# Fitting a nanobody to a conserved Lactobacillaceae protein

The surface this nanobody covered in the models lay mostly near the start of the target chain: an opening loop with asparagines and tyrosines, a helix bearing leucine and methionine side chains, and a cluster of acidic residues at the far end of that helix. The target was a conserved cytosolic protein from Lactobacillaceae, possibly just one domain of it. All structures here were computer models, and the binding outcomes were predictions drawn from them rather than measurements.

Target sequence: MNNYSYPIFPDWSKEELMDMMALYNAVESAYEDANGVNAEKVVKLYNRFREINPAKMEQKQIDRDFQNISDYSIYKTFQAATKAKTKNIRM

Starting nanobody: QVQLQESGGGLVQAGGSLRLTCALSERAARRSAQGWFRQPPGKEREFVASLIVVIDEAHYTDSVKGRFTISRDNAENTLYLQMNSLKTEDTAVYYCAAFRDAETFDESGVAYWGQGTQVTVSS

Co-folded model of the target and the binder:
């Protein structure tokens, strides 16, 4: 597990862990892929992230830690997705 | 920029073994899943194996189950494919891959490809 450097909380269930990984992958795609990532998928995954981590301080800590590792912002990706005029967004 | 680099291919007799190695860049290693594809002569590239790193869960195509093992060395960002009991039909160019997510393991789900390494199994 130690080679996966993105934030992992030990009390996440397997399902929650997979949903968090899906969000991280979607944000990576938004920054890295030429075709970007589906905006509706980003919004759904972000909403799930808030359900898994309802405390705002936890949400901010995860976003900060993810950004320190990847240079990518979860929150800015979500904002772009909510404002999207197209199916996909790119960051 | 090269994100994955395979090595360890070669010529081996049927029944033999080979261990393929894939050096992962930091970016490729951070992806939730990595795996191997192969392209047999005159055929389309096909899925061989994947590993979802965080939960240490491996998936294999039916034809290699019990003979091939995917694994990863966390300290060196190195993905392996141990291939035992090789058959002539395992002859292919083998590609390392990093997936966009842990859900889609066909070619369309690949974010980064390696350059390929030739494996030839003689009778």
């Amino acid at each position: 597990m130690n080679n996966y450097s993105y934030p992992i909380f030990p009390d996440w269930s397997k399902e929650e862990l997979m949903d968090m990984m899906a969000l991280y992958n979607a944000v990576e795609s938004a920054y890295e892929d030429a075709n970007g990532v589906n905006a509706e998928k980003v919004v759904k995954l972000y909403n799930r992230f808030r359900e898994i981590n309802p405390a705002k301080m936890e949400q901010k800590q995860i976003d900060r830690d993810f950004q320190n590792i990847s240079d990518y912002s979860i929150y800015k990706t979500f904002q772009a997705a909510t404002k999207a005029k197209t199916k996909n967004i790119r960051m | 920029q090269v994100q994955l680099q395979e090595s360890g291919g070669g010529l081996v007799q049927a029944g033999g073994s080979l261990r393929l190695t894939c050096a992962l860049s930091e970016r490729a290693a951070r992806r939730s899943a990595q795996g191997w594809f192969r392209q047999p002569p005159g055929k389309e590239r096909e899925f061989v194996a994947s590993l979802i790193v965080v939960i240490d869960e491996a998936h294999y195509t039916d034809s290699v189950k019990g003979r091939f093992t995917i694994s990863r060395d966390n300290a060196e960002n190195t993905l392996y494919l141990q291939m035992n009991s090789l058959k002539t039909e395992d002859t292919a160019v083998y590609y390392c891959a990093a997936f966009r997510d842990a859900e889609t393991f066909d070619e369309s789900g690949v974010a980064y490809w390696g350059q390929g390494t030739q494996v030839t199994v003689s009778s």

Residues are numbered sequentially along each chain, not by an antibody scheme. Each round changed the running best, beginning with the starting nanobody. Changes always refer to nanobody residues.

## The acidic cluster

Round 1 tried R31L/V53A, and predicted affinity went down. In the nanobody's CDR1 loop, R31 had packed against the target's E28 and formed salt bridges with E28 and E32, while V53 in CDR2 had no consistent partner. The variant could not be placed reliably on the target. Losing the positive charge was a plausible cause, though the two changes were not separated.

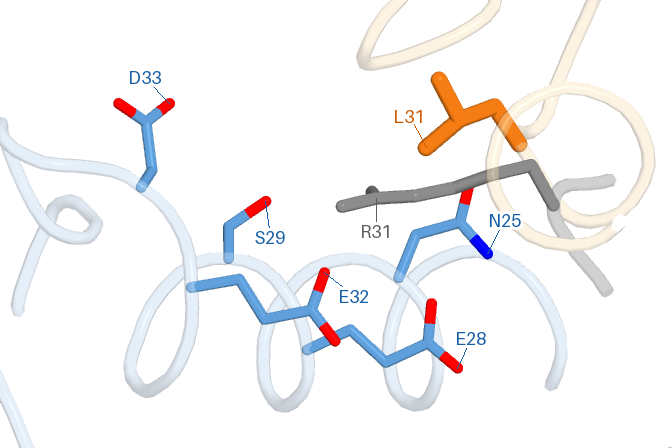
R31L near the target's E28 and E32, with the old side chain in gray, the new one in orange and target residues in blue. Dashes in these pictures mark polar contacts in a single prediction; a bond that most other predictions lack is treated as absent in the text.

Round 2 made R100Y/Y112W in CDR3, which in silico lowered affinity sharply. R100 had formed a salt bridge with the target's D33, and Y112 a hydrogen bond with its E32. The pair removed a charge and added ring bulk beside these acids, and no dependable binding arrangement emerged. Either change could have been responsible.

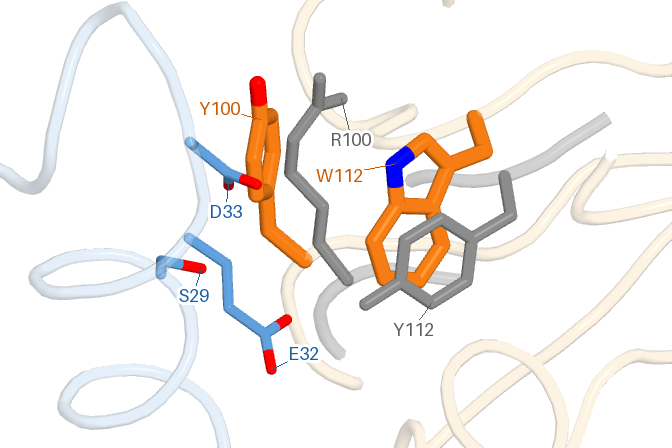
R100Y/Y112W beside the target's S29, E32 and D33.

Round 3 brought R100K/Y112F, and the modelled interface came out better than that of the running best. Lysine, still positive, kept the salt bridge to the target's D33. Phenylalanine lacks tyrosine's hydroxyl, so it gave up the hydrogen bond and only grazed E32. These contacts did not explain the gain, but both changes were carried forward.

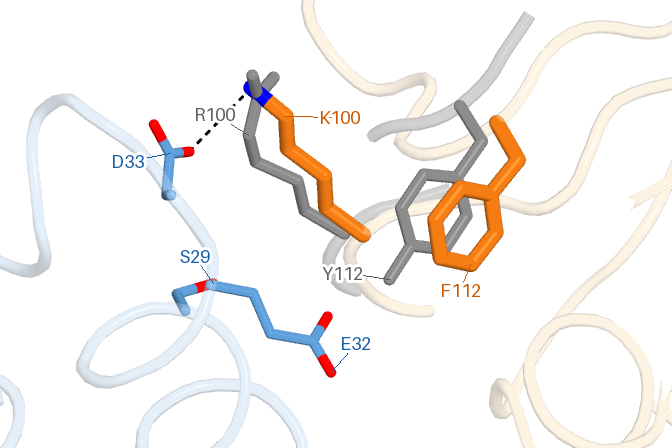
R100K/Y112F with the target's S29, E32 and D33.

## CDR1 between helix and opening loop

In round 4, the R31I variant had far lower predicted affinity than the running best. Isoleucine could not replace arginine's salt bridges to the target's E28 and E32, and the model found no convincing placement. This time the change stood alone, supporting the idea from round 1 that a hydrophobic side chain suited this acidic spot poorly.

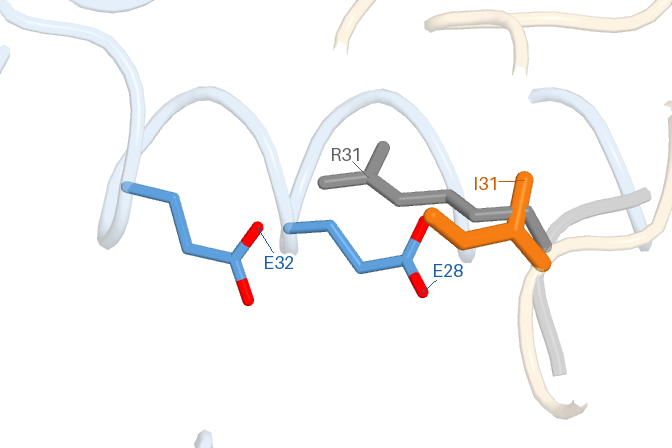
R31I laid onto the earlier design's pose, beside the target's E28 and E32.

Round 5 tested R30E, and predicted binding suffered badly. The nanobody's R30 had lain against the target's Y6 and hydrogen-bonded to it, while the glutamate variant had no trustworthy pose. Arginine's long chain and flat, positive tip suit an aromatic neighbor, and a shorter, negative side chain probably could not stand in.

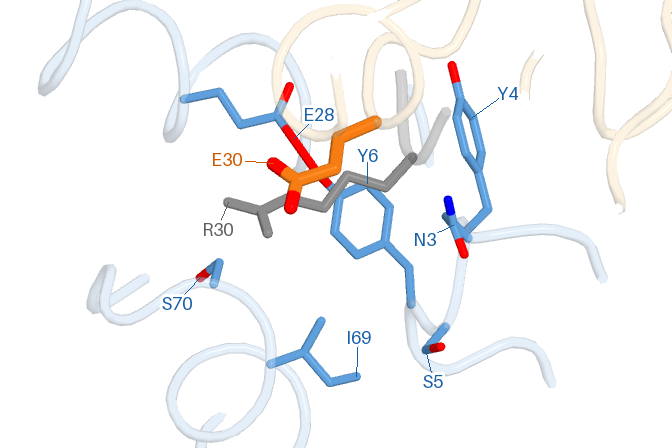
R30E near the target's Y4, Y6 and I69.

Round 6 combined R30F/V53F, which was predicted to strongly disfavor complex formation. Phenylalanine might in principle have stacked on the target's Y6, but it could not supply R30's side-chain hydrogen bond. The second ring enlarged a position that had no regular contact. With no reliable complex to inspect, the blame could not be divided.

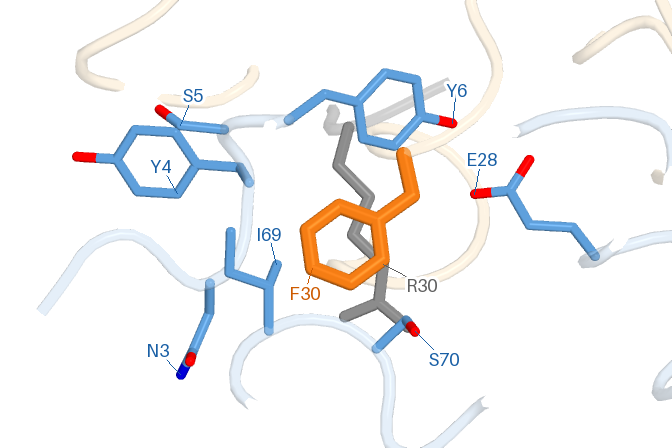
R30F with the target's Y4, Y6 and I69.

In round 7, predicted affinity for S32G/K100R stayed about the same. The nanobody's S32 had packed on the target's M21 and hydrogen-bonded to N25. Glycine kept a bond to N25 through its backbone, and the restored arginine still paired with D33. Elsewhere, gains such as I55 meeting the target's M18 came with losses such as E57's salt bridge to the target's K14. Neither change was kept.

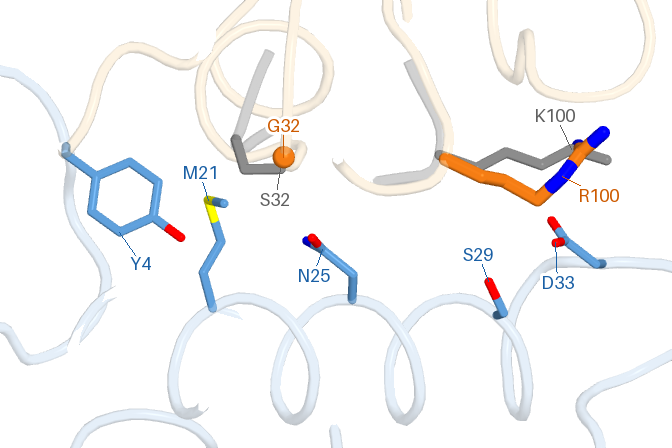
S32G/K100R among the target's M21, N25 and D33.

Round 8 made S32P, which was computed to reduce affinity greatly. Serine's contacts with the target's M21 and N25 gave way to an uncertain placement. Proline has neither a hydroxyl nor a backbone NH, and it restricts the loop's shape, so it may have ruled out the bond to N25 that both serine and glycine managed.

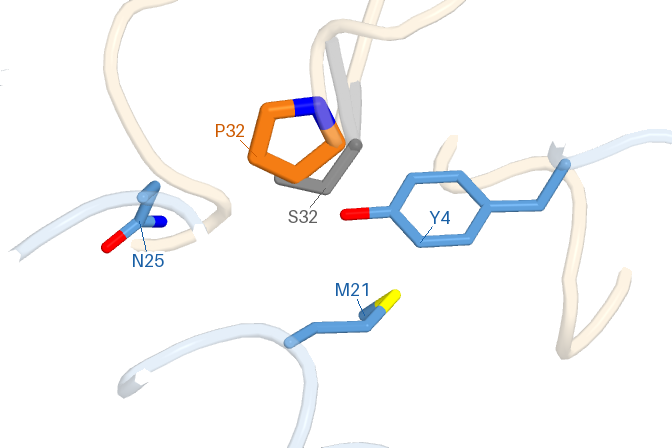
S32P beside the target's Y4, M21 and N25.

## CDR2 and the flanks of the site

Round 9 changed CDR2 with I52F/V53P, giving a modelled interface worse than that of the running best. F52 rested on the target's M18 as isoleucine had, and P53 only brushed M1. The nanobody's R27 gained packing on the target's E32, but S32 lost its packing on M21 and D101 on N25. The larger ring or the stiffer backbone may have disturbed the fit along the helix.

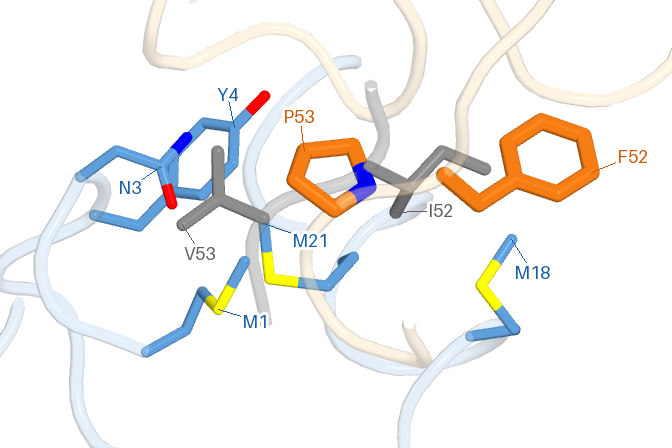
I52F/V53P with the target's M1, Y4, M18 and M21.

In round 10, the F112Q variant showed higher predicted affinity and became the running best. Phenylalanine had hardly reached the target's E32, and glutamine made no lasting contact at all. Meanwhile, the nanobody's R27 gained a salt bridge to E28, and R31 lost its packing there. A flexible polar residue may have suited this charged edge better than a ring, although no direct contact accounted for the gain.

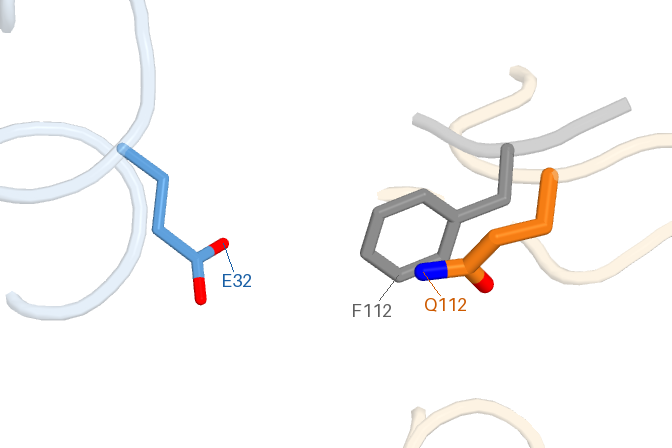
F112Q near the target's E32.

Round 11 paired R30L/D101K, and binding was predicted to suffer heavily. R30 had been packing on the target's Y6 and I69, and D101 in CDR3 on N25. The variant, with a shorter, uncharged residue at one position and a reversed charge at the other, could not be positioned with confidence. The effect of D101K alone remained unknown.

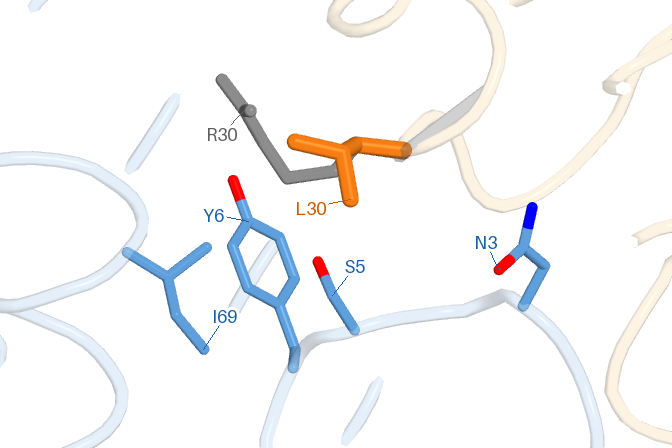
R30L laid onto the earlier design's pose, near the target's Y6 and I69.

## The hydrophobic face and its neighbors

Round 12 introduced I55F, which was predicted to favor complex formation and was carried forward. Isoleucine at this CDR2 position had packed only on the target's K14, whereas phenylalanine reached K14, L17 and M18. The broad ring probably covered more of the nonpolar surface, including the hydrocarbon stem of the lysine. The nanobody's V53 also settled against the target's N3 and Y4. In the framework, N74 exchanged a backbone hydrogen bond to N3 for a side-chain one, and N77 lost its bond to N3.

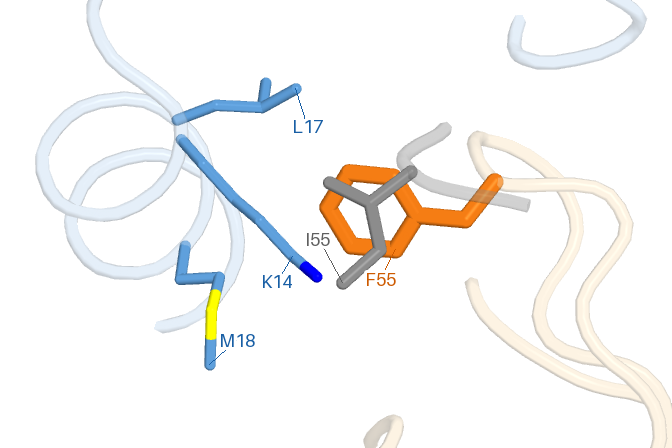
I55F at the target's K14, L17 and M18.

In round 13, predicted affinity for V53F dropped steeply. Valine had by then been packing on the target's N3 and Y4, and the phenylalanine variant yielded no reliable pose. The ring may have been too large for the space beside the opening loop. Alanine and proline had also appeared here in losing pairs, so small size alone offered no guarantee.

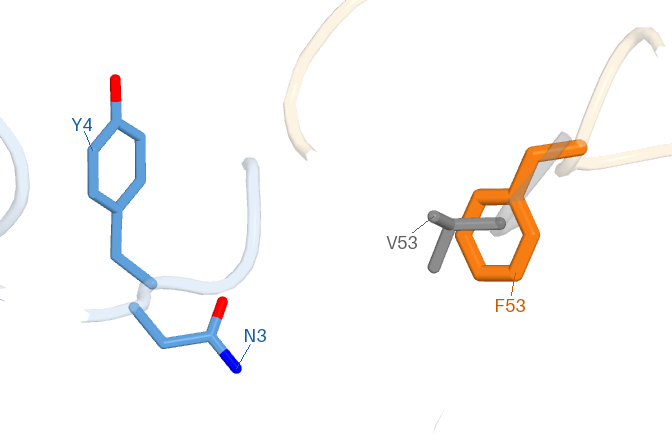
V53F beside the target's N3 and Y4.

Round 14 tried R30K/K100Q, which in silico weakened binding greatly. Where R30 had packed on the target's Y6, lysine made only glancing contact with I69. Q100 traded the salt bridge with D33 for a hydrogen bond to the target's S29, and the nanobody's V53 slipped off Y4. Positive charge alone apparently did not preserve the Y6 contact, but the lost salt bridge could also have driven the result.

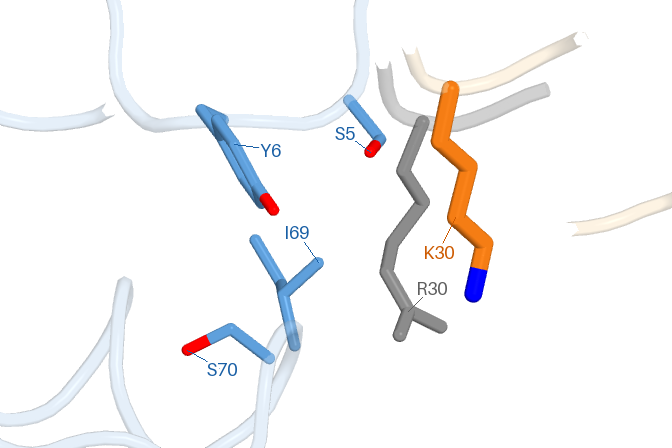
R30K with the target's Y6, I69 and S70.

Round 15 made S32L, and the modelled interface was far worse than that of the running best. Leucine replaced serine's hydrogen bond to the target's N25 with packing on M18, M21, A22 and N25, but the nanobody shifted. Its R31 gained a hydrogen bond to the target's S29 and D101 a salt bridge to K41, while V53 lost N3 and Y4, and V54 lost Y4. The added bulk seemed to lever CDR2 away from the opening loop, costing more than the new contacts returned.

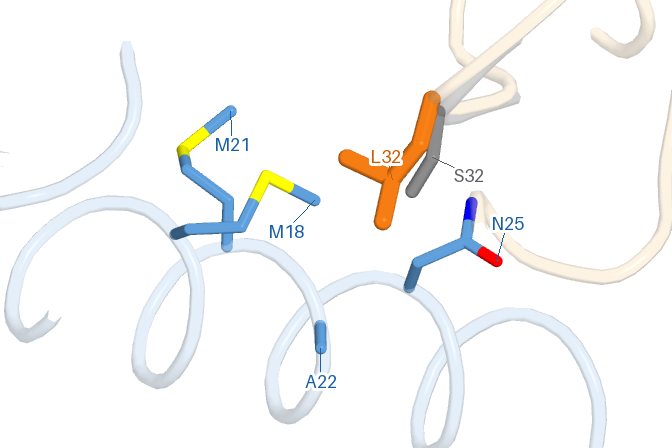
S32L among the target's M18, M21, A22 and N25, with the old binder laid onto the new pose.

In round 16, the F55Q variant had much lower predicted affinity than the running best. Phenylalanine had covered the target's K14, L17 and M18, and with glutamine no credible complex emerged. Set beside the results for isoleucine and phenylalanine, this suggested that the patch needed a hydrophobic partner, preferably a broad one.

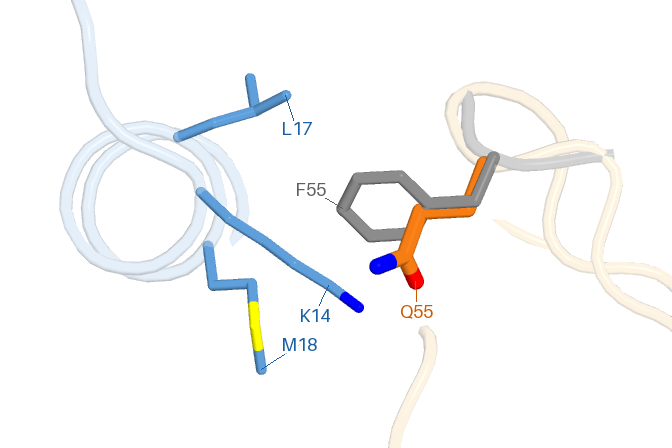
F55Q laid onto the earlier design's pose, at the target's K14, L17 and M18.

## The interface as a whole

The best design came from round 12 and differed from the start by I55F/R100K/Y112Q. Its predicted binding was far better than the starting nanobody's, and its interface was modelled with confidence.

Final nanobody: QVQLQESGGGLVQAGGSLRLTCALSERAARRSAQGWFRQPPGKEREFVASLIVVFDEAHYTDSVKGRFTISRDNAENTLYLQMNSLKTEDTAVYYCAAFKDAETFDESGVAQWGQGTQVTVSS

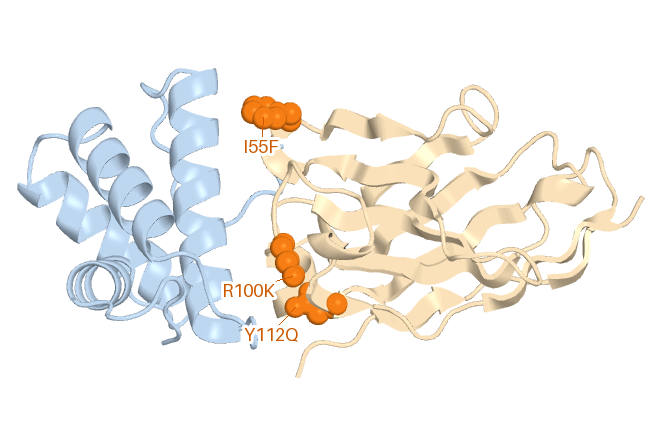
The whole final complex, with the target in pale blue, the nanobody in pale orange and the side chains that differ from the start as orange spheres.

At the target's acidic cluster, the predictions favored positive side chains: the nanobody's R31 for E28 and E32, and lysine or arginine at position 100 for D33. Nearby position 112 did best as glutamine, without needing a contact. Against the target's Y6, they favored arginine at position 30, where every variant with a replacement lost, though only glutamate was tried alone.

Along the helix, they favored hydrophobic cover, with the nanobody's F55 over K14, L17 and M18, and its V54, never varied, over Y4, L17 and M21. Position 32 suited a small residue able to hydrogen-bond to the target's N25. At the opening loop, the nanobody's V53 met N3 and Y4, with framework R72 and N74 also on N3.

The changes to avoid, by these predictions, were a hydrophobic residue at nanobody position 31, an acid at 30, proline or leucine at 32, a bulky ring at 53 and a polar side chain at 55.